Biochemist: What is the target, and where does the binder sit?

Structural biologist: It is a Methylococcaceae protein containing a type I restriction-modification DNA specificity domain, and the sequence may cover only that domain. A 63-residue minibinder lies against a mostly helical surface and nearby loops. All structures here are computed, and whether a change helps or harms binding is a prediction that no measurement has confirmed.

Biochemist: The target sequence is: MKLLKQIATIRAGHPFRGKIEEDPNGNARVIQMKDVDAERGVNWDSLVVTDLPGKKQPDWLKPGDLLFAARGNRNFALLLEEVPFDTVLSPHFFHLTVKREAKVLPGFLAWQVNQEPIQQYLQKSSHGSQVQAIGRQELENMALAIPPLEKQHAIVALNKTWQQQLRVMVALTDNMQRTMTGITRQLLRDN

Our first reference, the starting binder, is: FFEALKEAFEILTEDDDDEEDAEEARRLLEKYRENPSPELMNEVFQAFNRLILRSLDRSQRRQ

What about I11V/Y32H/Q60E?

Structural biologist: Binder Ile11 rests on target Glu150 and Ala154, Tyr32 grazes Gln165 and Met169, and Gln60 contacts Ala145 and Met1, hydrogen-bonding to the latter's backbone. This variant scores below the reference. It has no reliable docked arrangement, so contacts cannot tell us why.

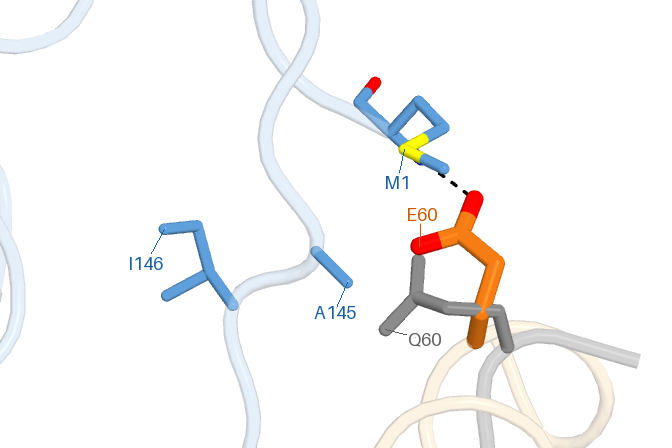
Q60E near target Met1, Ala145 and Ile146, with the old side chain gray, the new one orange and target residues blue. Dashes in these pictures mark polar contacts in a single prediction; the text goes by what most predictions agree on, which may be fewer bonds.

Biochemist: And F1H/F45A?

Structural biologist: At the binder's N-terminus, Phe1 lies on target Thr161 and Gln165; Phe45, in helix 3, meets Trp162. Predicted affinity is about unchanged, and the reference stays. His1 only brushes its partners, while Ala45 still reaches Trp162. Neither phenylalanine seems essential in this setting.

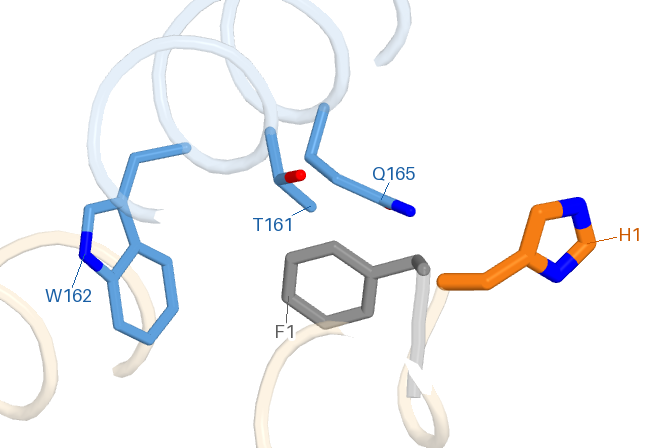
F1H beside target Thr161, Trp162 and Gln165.

Biochemist: What does A8I/Y32R/N49Y do?

Structural biologist: Ala8, in binder helix 1, hardly reaches target Ala154 and Leu158. Tyr32 skims Gln165 and Met169, and Asn49, in helix 3, hydrogen-bonds to Gln115. The combination is expected to reduce affinity. Its placement is too uncertain to reveal a cause.

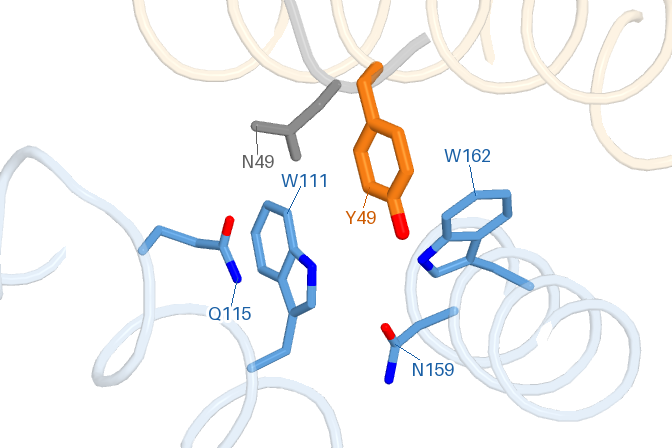
N49Y with target Trp111, Gln115, Asn159 and Trp162.

Biochemist: How about A4K/A8I/N49F?

Structural biologist: Binder Ala4 just grazes target Thr161, Ala8 skims Ala154 and Leu158, and Asn49 bonds to Gln115. The variant scores far above the reference and replaces it. Lys4 hydrogen-bonds to Thr161, Ile8 covers Ala154, Ala157 and Leu158, and Phe49 nestles among Trp111, Leu158, Asn159 and Trp162. Binder Phe45 also spreads onto Leu158, Thr161 and Gln165, though Leu5, Leu12 and Pro38 lose contacts. Burying more nonpolar surface probably outweighs those losses. The previous variant also had Ile8, so it is no guarantee alone. Tyrosine's hydroxyl may be costly to bury at 49, but the other mutations confound that comparison.

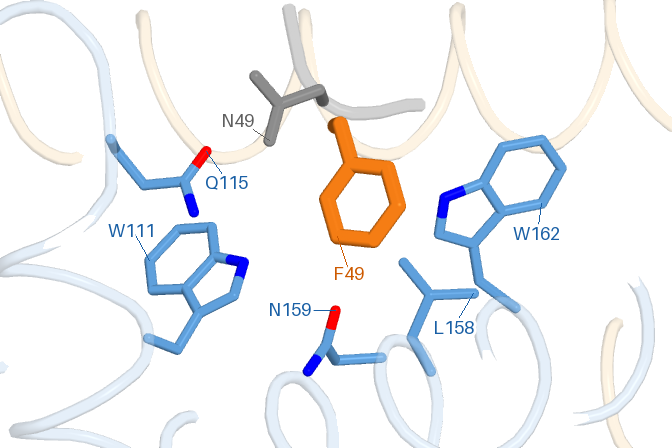
N49F among target Trp111, Gln115, Leu158, Asn159 and Trp162.

Biochemist: From there, I11T/Q63E?

Structural biologist: Binder Ile11 now touches target Glu150, Lys151 and Ala154, and the terminal Gln63 barely meets Met1. A large reduction in affinity is expected. Thr11 loses Lys151, while Glu63 hydrogen-bonds to the Met1 backbone. Reduced nonpolar cover or the added charge could be responsible; the new bond evidently does not compensate.

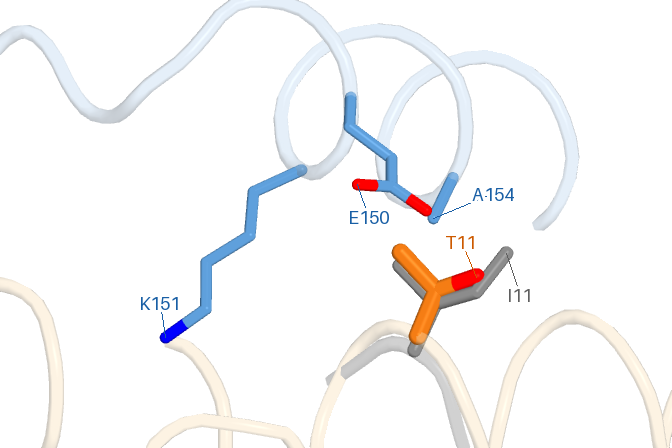
I11T beside target Glu150, Lys151 and Ala154.

Biochemist: What happens with I52A/S59F?

Structural biologist: Both are in binder helix 3, where Ile52 leans on target Trp111 and Ile155 and Ser59 has no lasting partner. This pair is expected to enhance affinity and becomes the reference. Ala52 keeps both contacts, and Phe59 lies across Ile146, Pro147 and Pro148. Binder Ser55 bonds to Lys151 and Leu56 adds Phe108 and Gln112, although Lys4 loses its hydrogen bond. Proline rings suit an aromatic partner, and alanine may let the helix settle closer, but their shares are inseparable.

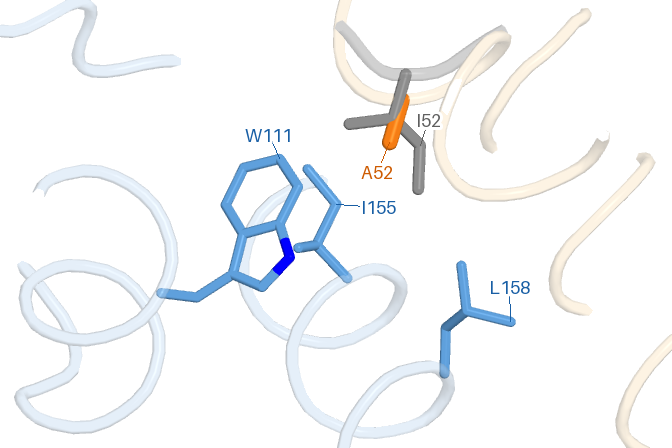
I52A facing target Trp111, Ile155 and Leu158.

Biochemist: And E14A/D15F/A52P?

Structural biologist: In a binder loop, Glu14 sits near the similarly charged target Glu150, and Asp15 brushes Lys151. Ala52 contacts Trp111 and Ile155. The result scores far below the reference. Ala14 removes the repulsion, Phe15 reaches Pro148, Glu150 and Lys151, and Pro52 retains alanine's partners, but binder Ile8, Leu56 and Phe59 each lose one. Proline lacks the amide hydrogen a helix needs, so it may distort helix 3.

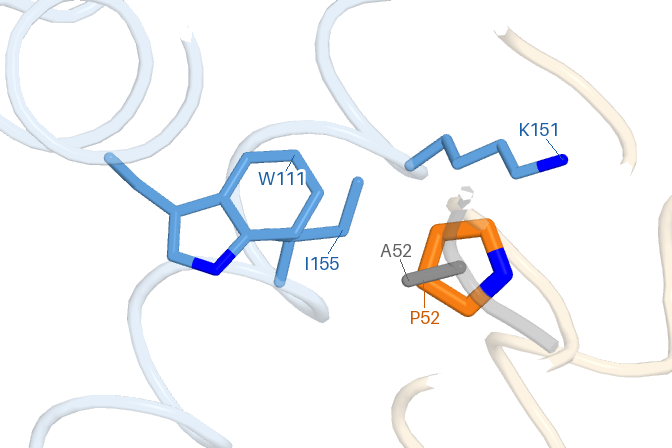
A52P with target Trp111, Lys151 and Ile155.

Biochemist: What about D15A/A52V?

Structural biologist: Again, binder Asp15 is just within reach of target Lys151, and Ala52 lies on Trp111 and Ile155. Affinity is expected to fall. Ala15 has no stable contact, and Val52 keeps the same partners, while binder Ile8 loses Ala154 and Leu53 loses Gln115. Branched valine may suit this helical position less well. However, both variants replacing Ala52 also remove Asp15, whose charge complements Lys151.

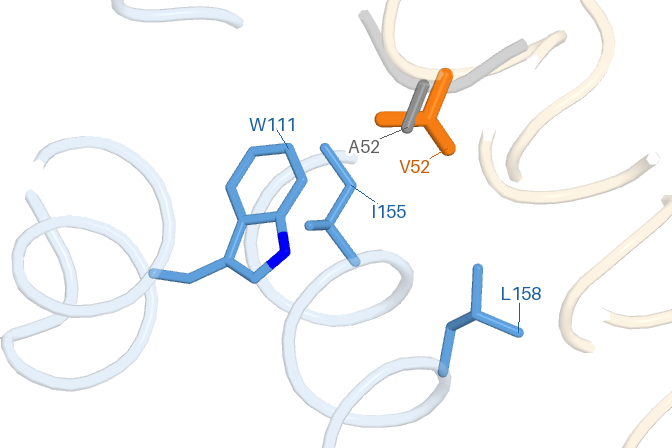
A52V with target Trp111, Ile155 and Leu158.

Biochemist: How does I11V/F48L/Q60A fare?

Structural biologist: Binder Ile11 contacts target Glu150 and Ala154, Phe48 contacts Leu158, and Gln60 contacts Ala145. It scores above the reference, and all three mutations carry forward. Val11 and Leu48 hold the same partners with less bulk, while Ala60 shifts to target Met1. Smaller side chains may fit more easily, though the contacts explain little. Val11 also appeared in the first variant, so its company seems to matter.

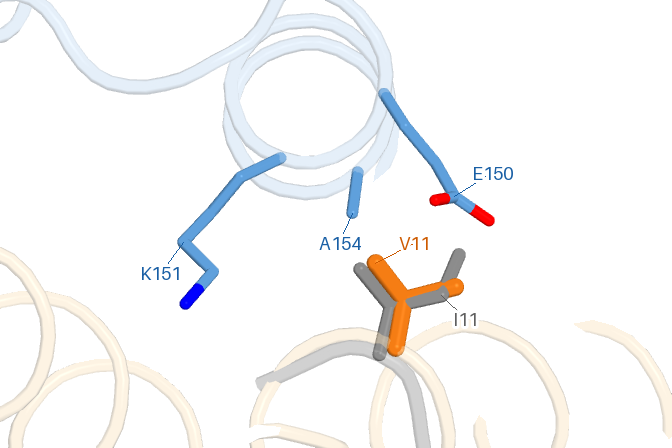
I11V next to target Glu150, Lys151 and Ala154.

Biochemist: And M41G/F45T?

Structural biologist: In binder helix 3, Met41 touches target Gln165, and Phe45 spans Leu158, Thr161, Trp162 and Gln165. This is expected to reduce affinity sharply. Gly41 scarcely reaches Gln165; Thr45 hydrogen-bonds to it and retains Leu158 and Trp162, but loses Thr161. Less packing and glycine's poor helix propensity are plausible causes. Alanine was tolerated at 45 earlier, before Phe45 had these wider contacts.

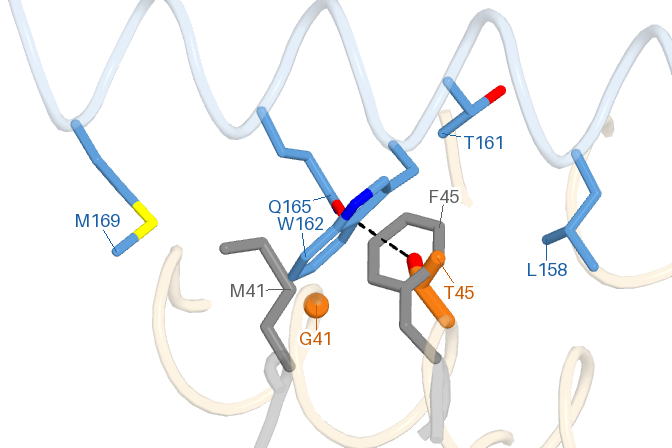
F45T and M41G with target Leu158, Thr161, Trp162, Gln165 and Met169.

Biochemist: What of F1M/L53H?

Structural biologist: Binder Phe1 rests on target Thr161 and Gln165, and Leu53, in helix 3, on Trp111 and Gln115. Enhanced affinity is expected, making this the new reference. Binder Met1 preserves both contacts. His53 stays against Trp111 and hydrogen-bonds to Gln115, while Ala52 loses Trp111. A polar ring plausibly suits a spot between an aromatic and an amide, though methionine may contribute too.

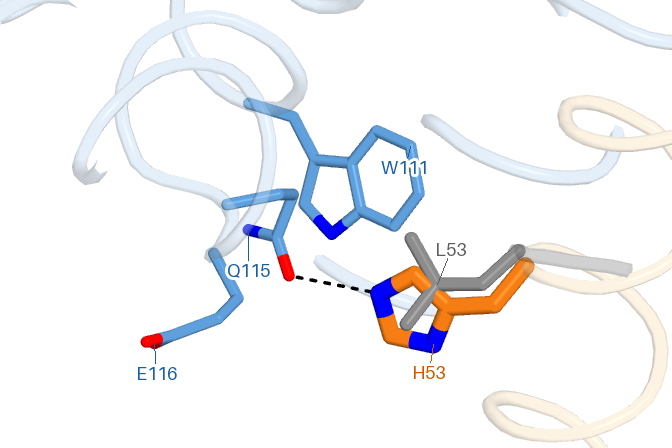
L53H near target Trp111, Gln115 and Glu116.

Biochemist: Then L56F/Q63F?

Structural biologist: Binder Leu56 fits among target Phe108, Trp111, Gln112 and Pro147, and Gln63 now hydrogen-bonds to the target's Met1 backbone. The variant scores below the reference. Phe56 keeps Trp111 and Gln112 but trades Phe108 and Pro147 for Pro117, and Phe63 finds no steady partner. The ring may fit leucine's niche poorly, and the lost bond may also cost something.

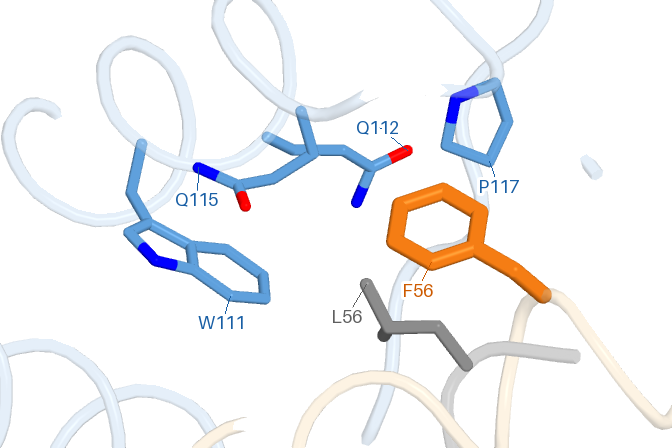
L56F with target Trp111, Gln112, Gln115 and Pro117, the old binder overlaid on the new pose.

Biochemist: What about F45L/L48D?

Structural biologist: Binder Phe45 covers target Leu158, Thr161, Trp162 and Gln165, and Leu48 also leans on Leu158. This one scores far below the reference. No dependable pose emerges, but placing a carboxylate against leucine would probably strip its water without supplying a polar partner.

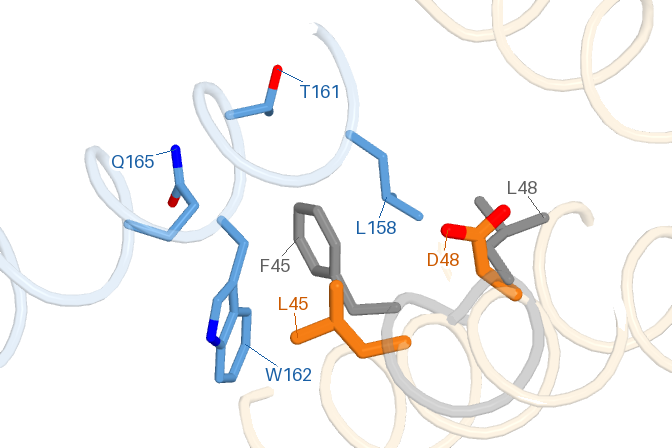
F45L and L48D, overlaid on the earlier design's pose, with target Leu158, Thr161, Trp162 and Gln165.

Biochemist: And V11D/F59L?

Structural biologist: Binder Val11 touches target Glu150, Lys151 and Ala154, and Phe59 lies on Pro147. It scores about level with the reference, which we keep. Asp11 only grazes Lys151 and Ala154, while Leu59 reaches Ala145, Ile146 and Pro147. A gain may offset a loss, or both positions may be tolerant. Either way, polarity at 11 alone is an unconvincing explanation for the earlier I11T/Q63E result.

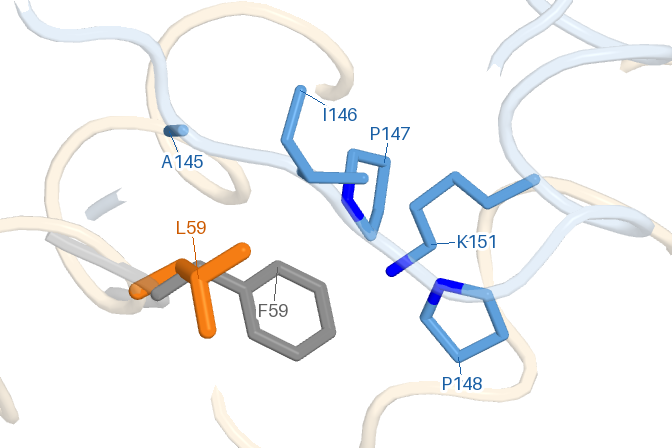
F59L with target Ala145, Ile146, Pro147, Pro148 and Lys151.

Biochemist: How about F45Y/L56E?

Structural biologist: Binder Phe45 spans the target patch from Leu158 to Gln165, and Leu56 contacts Phe108, Trp111, Gln112 and Pro147. The pair is expected to reduce affinity. Tyr45 keeps its partners and adds a hydrogen bond to Thr161. Glu56 bonds to Gln112 but abandons the other three, and binder Ser55 loses its bond to Lys151. The lost hydrophobic packing at 56 is the likelier cause.

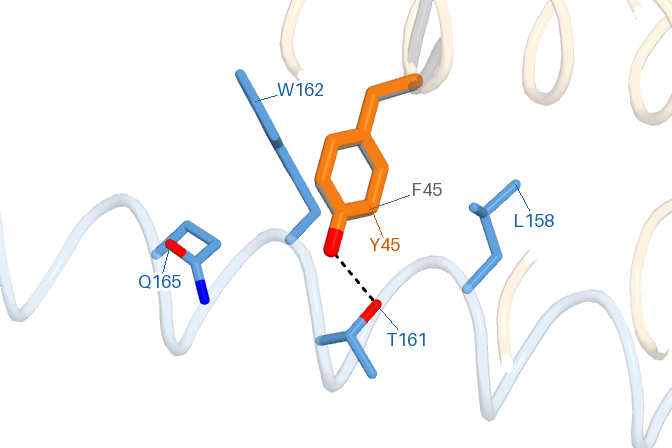
F45Y against target Leu158, Thr161, Trp162 and Gln165.

Biochemist: Which design comes out best overall?

Structural biologist: The one combining A4K/A8I/N49F, I52A/S59F, I11V/F48L/Q60A and F1M/L53H. It scores far above the start, with a confidently predicted interface.

Its sequence is: MFEKLKEIFEVLTEDDDDEEDAEEARRLLEKYRENPSPELMNEVFQALFRLAHRSLDRFARRQ

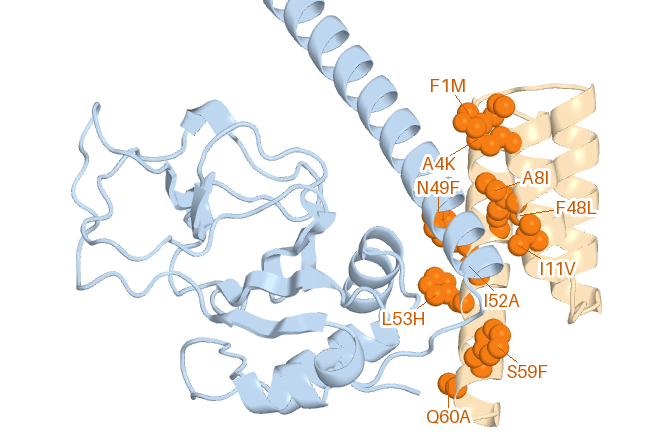
The whole final complex, with the target pale blue, the binder pale orange and side chains differing from the start as orange spheres.

Biochemist: So what does this target want from a binder?

Structural biologist: The predictions favor hydrophobic cover over target Trp111, Leu158 and Trp162, supplied by binder Phe45 and Phe49 with Ile8 and Leu48 alongside. They favor a small residue at 52 facing Ile155, leucine at 56 between Phe108 and Pro147, and phenylalanine or perhaps leucine at 59. Around that core, binder His53 bonds to target Gln115, Ser55 bonds to Lys151, Asp15 forms a salt bridge with that lysine, and Gln63 bonds to the Met1 backbone.

They disfavor proline or glycine in helix 3, acids at 48 or 56, extra bulk at 56, and trading nonpolar packing for a hydrogen bond. Since every variant combines mutations, these preferences for individual positions remain inferences.